# Side-chain swaps in a nanobody against a bacterial MbtH-like protein

## The starting design

The target was a bacterial MbtH-like domain-containing protein, and the binder was a nanobody (VHH) of 113 residues.

Target sequence: MPFDEQEDTSIYKVVLNHEEQYSIWPLERENPLGWRDAGKSGLKQECLEYIKEVWTDMRPLSLRKHMEAISQQQTEA

Starting nanobody: EVQLVESGGGVVQPGGSLRLSCVASRIDYDLINVAWYRQTPGNQRDWLATIAEGVGTDYADSVKGRFTVSRDNAKNTVYLQMNSLRPEDTALYYCRDILFDYWGQGTLVTVSS

Predicted complex (target, then binder):
Amino acid sequence: MPFDEQEDTSIYKVVLNHEEQYSIWPLERENPLGWRDAGKSGLKQECLEYIKEVWTDMRPLSLRKHMEAISQQQTEA
Amino acid sequence: EVQLVESGGGVVQPGGSLRLSCVASRIDYDLINVAWYRQTPGNQRDWLATIAEGVGTDYADSVKGRFTVSRDNAKNTVYLQMNSLRPEDTALYYCRDILFDYWGQGTLVTVSS
């Protein structure tokens, strides 16, 4: 009885937004507004493992850029 | 339309703890990728933490080691455990569903001596 695993046999794709935040999405469904394909698809766990490998800094991109700008200003002092 | 609902805010002394909760307005909407933010008057929302189901968590340096984000799958609820609170943690706290950019209305946390 595989019920305990709640196995999901659906095919997903990995998507990302302009903040370089990642999620899974059903392969055949149109992407949510503002999200683009990341180039990975497969079973749920395969997509999550991919996200775990690529999304190692989960800070939104805008924050990362802000922190870089602050760092540059501090080195000029 | 889904809205998120934060709860658990309040007034606490410095060094105290609070646990915030985040739920979706619809019981059938799974909170998979959730981030916590906070906002002080006149400033933009500051990212604090993210939890992504099956992937992991990450935190802003300002709260790392003091705040912990977690998820109770059975209750479809995301928590933010806040320990060792400081006056500068006083803010309106929001949870955000990253996928659809759903936000809550916020829960106020006041840390005052």

All structures and binding outcomes described here were computed, not measured. Residues are numbered sequentially along each chain, without an antibody numbering scheme.

The nanobody's CDR3 lay against a target strand and a neighbouring loop. Its I98 touched target Q21 and W35, L99 rested on W25 and W35 with a backbone hydrogen bond to W35, and F100 leaned on W25. From CDR1, N33 hydrogen-bonded to the backbone of target Y22.

In CDR2, V55 met target helix residues I51 and K52, while T50 and D58 flanked target loop residue M58. Framework residue W47 covered the target's M58, R59, P60 and L63. Each mutant was built on the running best, initially this design, and compared with it.

## D58N

Binder D58, in CDR2, touched target M58 and hydrogen-bonded to its backbone, while sitting near the like charge of target D57. The predicted outcome of D58N was a loss of binding to the target.

The mutant had no reliable docked position. Asparagine keeps aspartate's size and removes the charge, but an amide is a weaker hydrogen-bond acceptor than a carboxylate. The backbone bond may have mattered more than the repulsion.

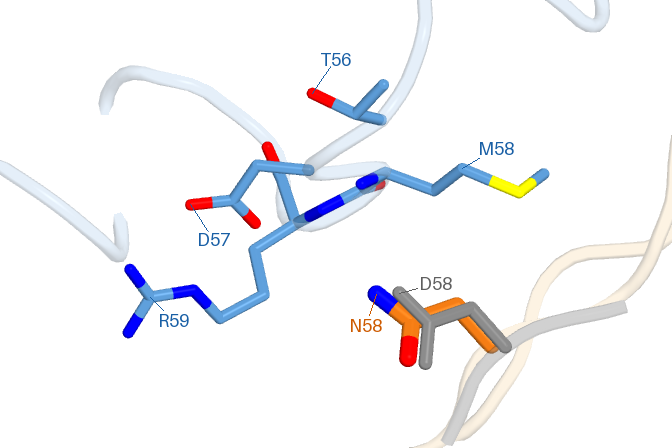
D58N is shown with target T56, D57, M58 and R59, with the old side chain gray, the new one orange and the target's residues blue. Throughout, dashed lines are the polar contacts of just the one model drawn; the text counts only contacts that most of the models share.

## V55Y

Binder V55, in CDR2, lay against I51 and K52 of the target helix. Against the running best, the V55Y variant lost on predicted affinity.

It could not be placed on the target with confidence. Tyrosine's long, rigid ring probably needed more room than the helix face offered.

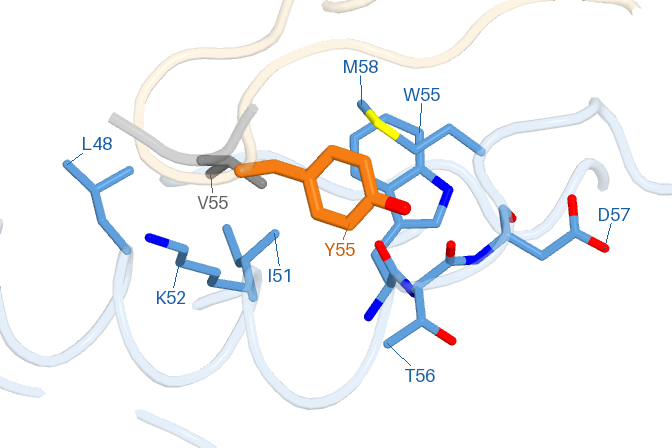
V55Y, laid onto the earlier design's pose, is shown with target L48, I51, K52, W55, T56, D57 and M58.

## V55E

The next swap put an acid in place of the same valine, beside target I51 and K52. Versus the running best, the V55E variant was probably the weaker binder, according to the prediction.

Its binding geometry was uncertain. Glutamate could in principle pair with K52, but placing a charge against I51 plausibly cost more than such a pair could return.

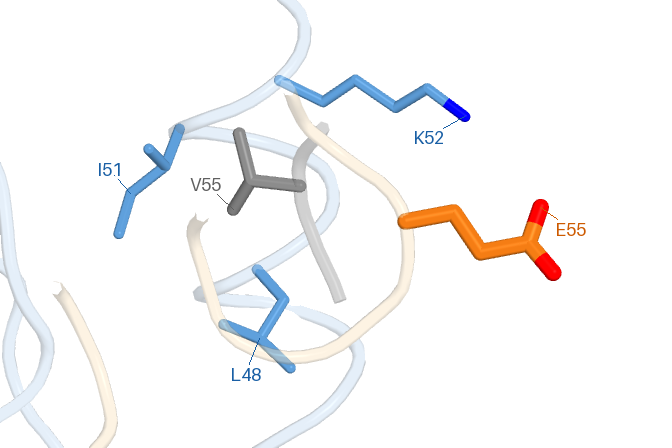
V55E, laid onto the earlier design's pose, is shown with target L48, I51 and K52.

## L99G

Binder L99, in CDR3, touched target W25 and W35 and made a backbone hydrogen bond to W35. Swapping in L99G was predicted to leave the nanobody a weaker binder of the target.

No dependable complex emerged. Glycine removes the side chain and loosens the backbone, which likely undermined both the tryptophan contacts and the hydrogen bond.

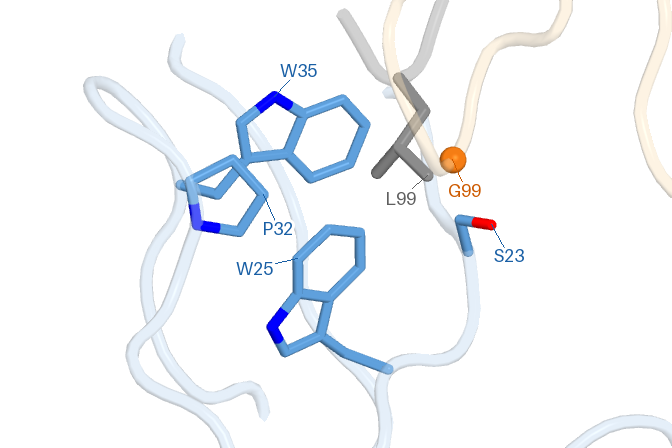
L99G is shown with target S23, W25, P32 and W35.

## T50N and I98F

Binder T50, in CDR2, touched target M58, and I98, in CDR3, touched target Q21 and W35. For binding to the target, T50N with I98F was predicted to be about neutral.

N50 hydrogen-bonded to the M58 backbone, and F98 kept isoleucine's partners while also reaching target W55. The added contacts brought no clear gain, and this mutant alone could not separate the two swaps. The starting design remained the running best.

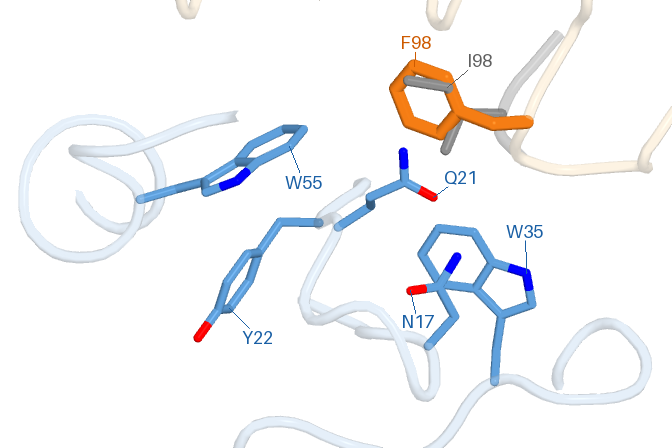
I98F is shown with target N17, Q21, Y22, W35 and W55.

## V55I

This swap lengthened binder V55, the neighbour of target I51 and K52, by one carbon. The computed outcome of V55I was no real change in binding to the target.

I55 touched target L48 and I51, trading one helix contact for another. Together with the tyrosine and glutamate results, this suggested a preference for a compact, branched hydrophobic side chain. Valine stayed.

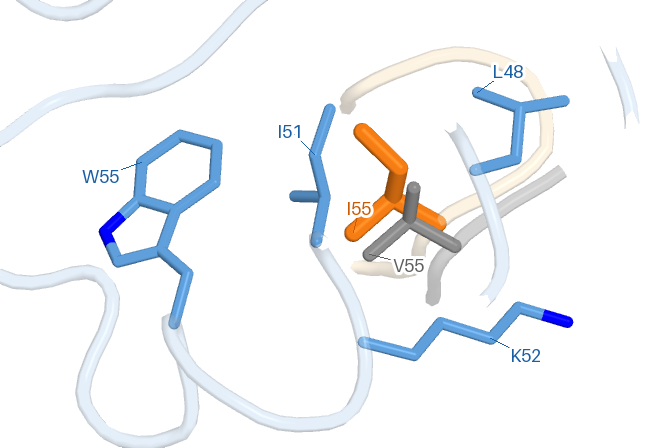
V55I is shown with target L48, I51, K52 and W55.

## G56P

Binder G56, in CDR2, only grazed target M58. Against the running best, the G56P variant lost on modelled affinity.

The mutant found no convincing placement. So slight a contact did not explain the loss, but proline restricts backbone angles and may have distorted CDR2.

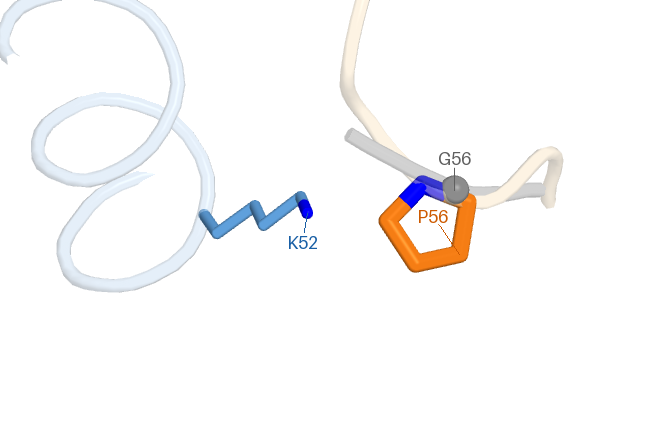
G56P is shown with target K52.

## D58P

Proline next replaced binder D58, which lay against target M58 and bonded to its backbone. Versus the running best, the D58P variant was expected to be the weaker binder.

Its position on the target was unresolved. Proline's side chain cannot hydrogen-bond, and its ring may also have strained the binder's backbone.

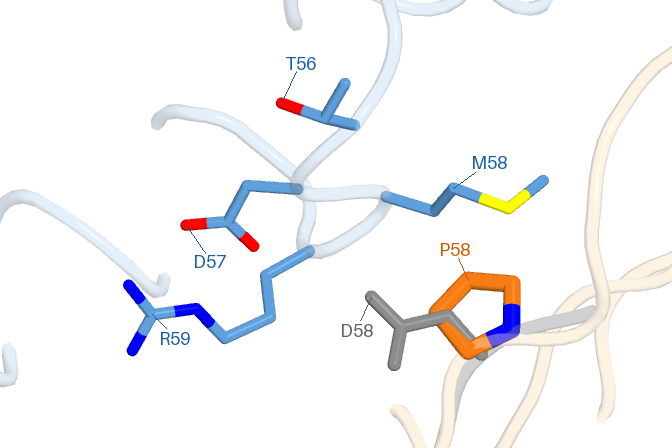
D58P, laid onto the earlier design's pose, is shown with target T56, D57, M58 and R59.

## G54D

Binder G54, in CDR2, made only glancing contact with target helix residue L48. Swapping in G54D left the nanobody a weaker binder of the target in the prediction.

No trustworthy pose resulted. An acid would suit the leucine surface poorly, and the loop may also have relied on glycine's small size or flexibility.

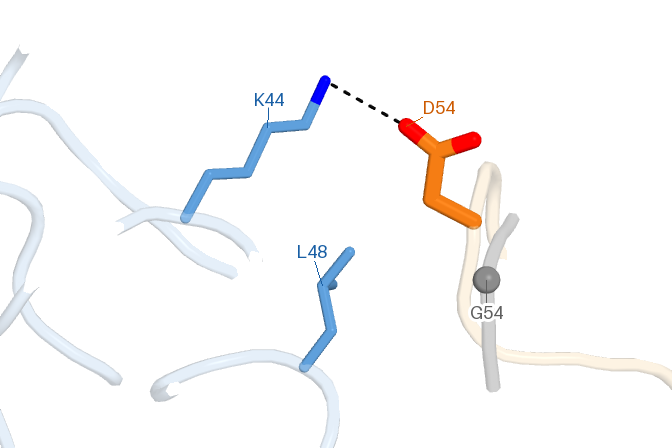
G54D is shown with target K44 and L48.

## D58T

Threonine offered a hydroxyl in place of the carboxylate of binder D58, the partner of the target M58 backbone. For binding to the target, D58T was predicted to be detrimental.

The docking was uncertain here too. Like asparagine and proline, threonine removed the like charge near target D57 yet fared worse, suggesting that aspartate's particular hydrogen bond was hard to replace.

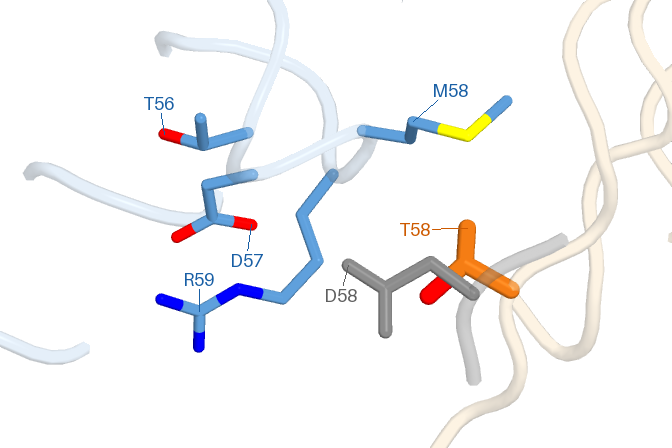
D58T is shown with target T56, D57, M58 and R59.

## D58I and L99I

These swaps changed binder D58, bonded to the target M58 backbone, and binder L99, which lay against target W25 and W35. The predicted outcome of D58I with L99I was a loss of binding to the target.

The complex was too uncertain to assign contacts. Given the other results at binder position 58, losing aspartate could have been enough, so little could be concluded about L99I.

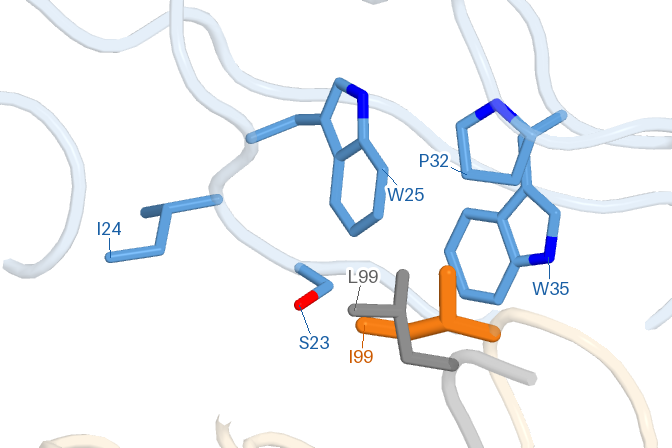
L99I is shown with target S23, I24, W25, P32 and W35.

## T50N

Binder T50, which touched target M58, was now swapped by itself. Against the running best, the T50N variant won on predicted affinity.

N50 rested against M58, without the hydrogen bond seen in the double mutant. In CDR1, I32 gained contact with target I24, and D30 formed a salt bridge with target K44 while also approaching the like charge of target D8. The gain may therefore have come from a small reseating of the nanobody. In hindsight, I98F seemed to have offset this benefit. T50N was carried forward.

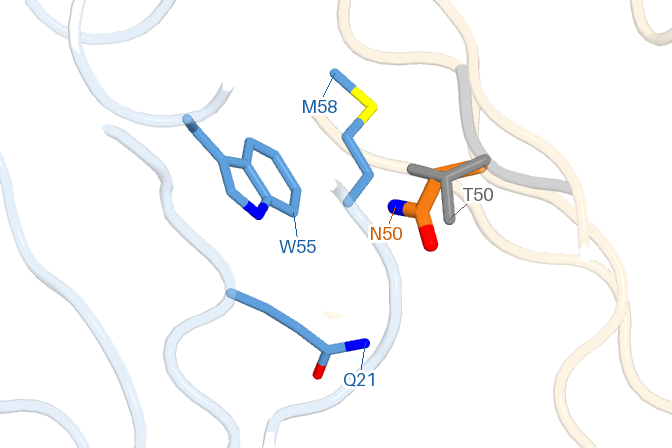
T50N is shown with target Q21, W55 and M58.

## G54F and F100Y

In the new running best, binder G54 brushed target L48 and K52, and binder F100 touched target W25 and P32. Versus the running best, the variant with G54F and F100Y was predicted to be the weaker binder.

F54 lay against L48, and Y100 kept W25 but lost P32. Binder I32 left target I24, binder V55 lost a contact with target M58, and binder D30 moved away from target D8. A side chain at position 54 may have displaced the loop, which would also fit G54D, but neither swap was tested alone.

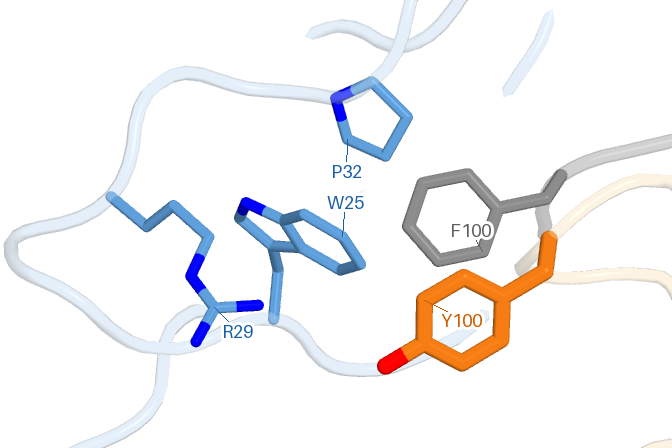
F100Y is shown with target W25, R29 and P32.

## I32D

Binder I32, in CDR1, lay against target strand residue I24. Swapping in I32D was predicted to leave the nanobody about an equally good binder of the target.

D32 held no consistent target contact. Binder D30 lost both its salt bridge to target K44 and its unfavourable approach to target D8, and binder V55 lost touch with target M58. These contacts were perhaps peripheral, or their effects cancelled. Isoleucine was retained.

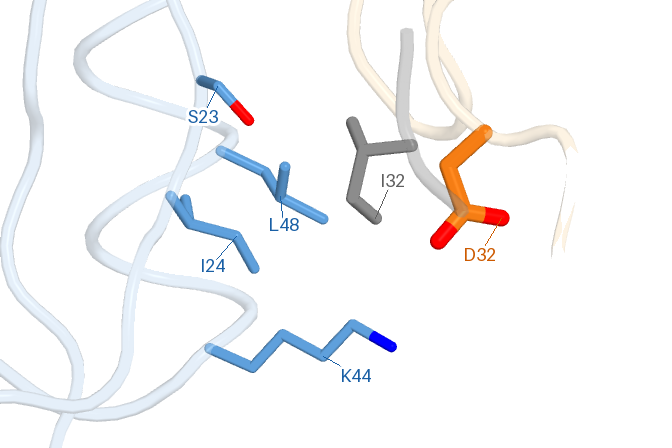
I32D is shown with target S23, I24, K44 and L48.

## L99T and F100I

Binder L99 touched target W25, P32 and W35, with its backbone bonded to W35, and binder F100 touched W25 and P32. For binding to the target, L99T with F100I was predicted to be strongly beneficial.

T99 touched target S23 and hydrogen-bonded to it, while keeping the W25 contact and the W35 backbone bond. I100 stayed on W25, and neither residue reached P32. Elsewhere, binder D30 drew away from target D8, and binder V55 from target M58.

The smaller side chains may have let CDR3 settle against the strand, with threonine supplying a polar partner for serine that glycine could not. The credit belonged to the pair, and both swaps were carried forward.

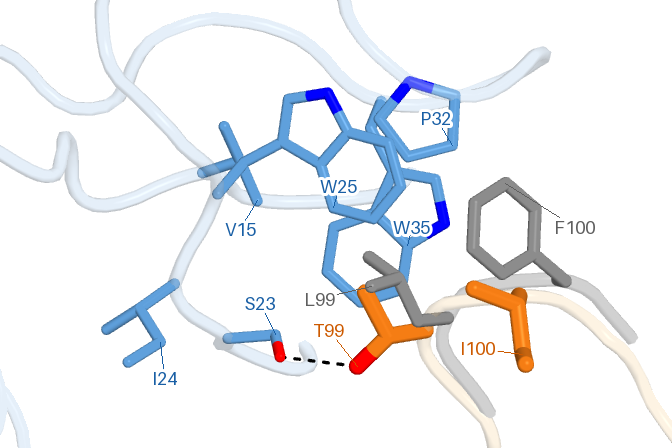
L99T and F100I are shown with target V15, S23, I24, W25, P32 and W35.

## I32R

In the updated running best, binder I32 only skimmed target K44. The predicted outcome of I32R was a large loss of binding to the target.

The mutant had no credible docked arrangement. A long, positive side chain near K44 could have caused repulsion or crowding, which would fit the earlier tolerance of short, negative aspartate.

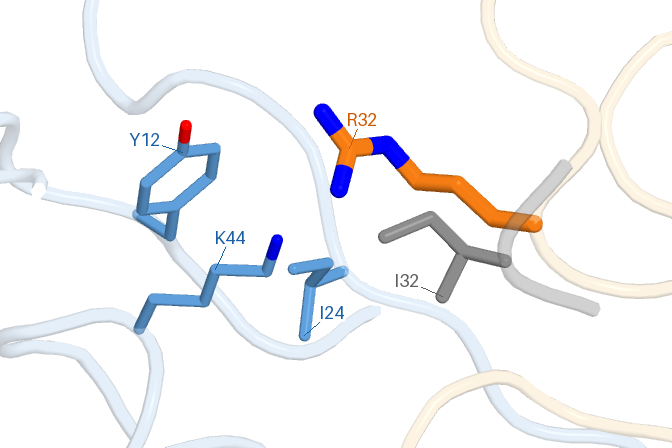
I32R is shown with target Y12, I24 and K44.

## A52M

Binder A52, in CDR2, made only faint contact with target W55 and M58. Against the running best, the A52M variant won on computed affinity.

M52 reached target S23, I24, I51 and W55. Binder N33 gave up a contact with target W55 and gained a hydrogen bond to S23. Flexible, hydrophobic methionine probably filled a space between the target's strand and helix that alanine had left open. A52M was kept.

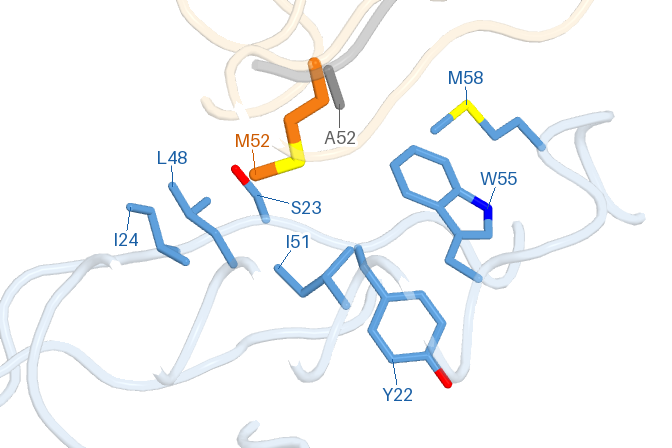
A52M is shown with target Y22, S23, I24, L48, I51, W55 and M58.

## The final design

The overall best carried T50N, A52M, L99T and F100I. It was predicted to bind far better than the starting design, and its interface was modelled with confidence.

Final nanobody: EVQLVESGGGVVQPGGSLRLSCVASRIDYDLINVAWYRQTPGNQRDWLANIMEGVGTDYADSVKGRFTVSRDNAKNTVYLQMNSLRPEDTALYYCRDITIDYWGQGTLVTVSS

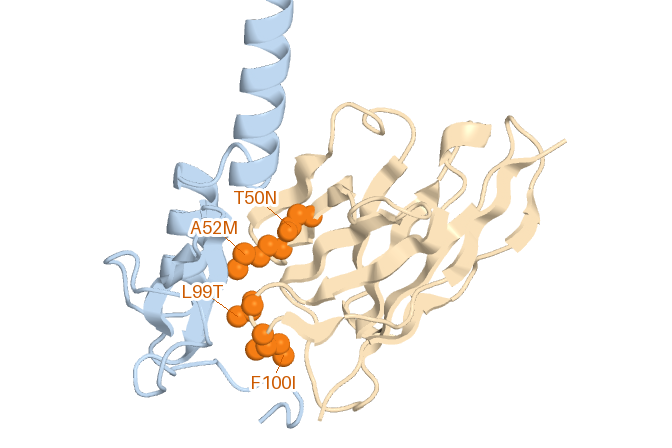
The whole final complex is shown with the target pale blue, the binder pale orange and the side chains that differ from the start as orange spheres.

## What this target wants from a binder

Along the target strand, the predictions favored polar partners beside compact hydrophobic groups. Binder N33 and T99 both hydrogen-bonded to target S23, with N33 also bonding to the Y22 backbone and the T99 backbone to W35. Binder I98 covered target Q21, and I100 covered W25, although T99 and I100 were supported only as a pair.

Between strand and helix, the predictions favored a long, flexible hydrophobic side chain, binder M52, reaching target I24, I51 and W55. The helix face at L48, I51 and K52 suited valine or isoleucine at binder position 55. Around target M58, the favored arrangement was binder N50 with D58, despite the nearby target D57, alongside the untested framework W47.

The predictions argued against replacing binder D58, putting a large ring or an acid at position 55, stripping position 99 to glycine, or placing arginine at position 32 near target K44. They also supported leaving the CDR2 glycines at 54 and 56 in place.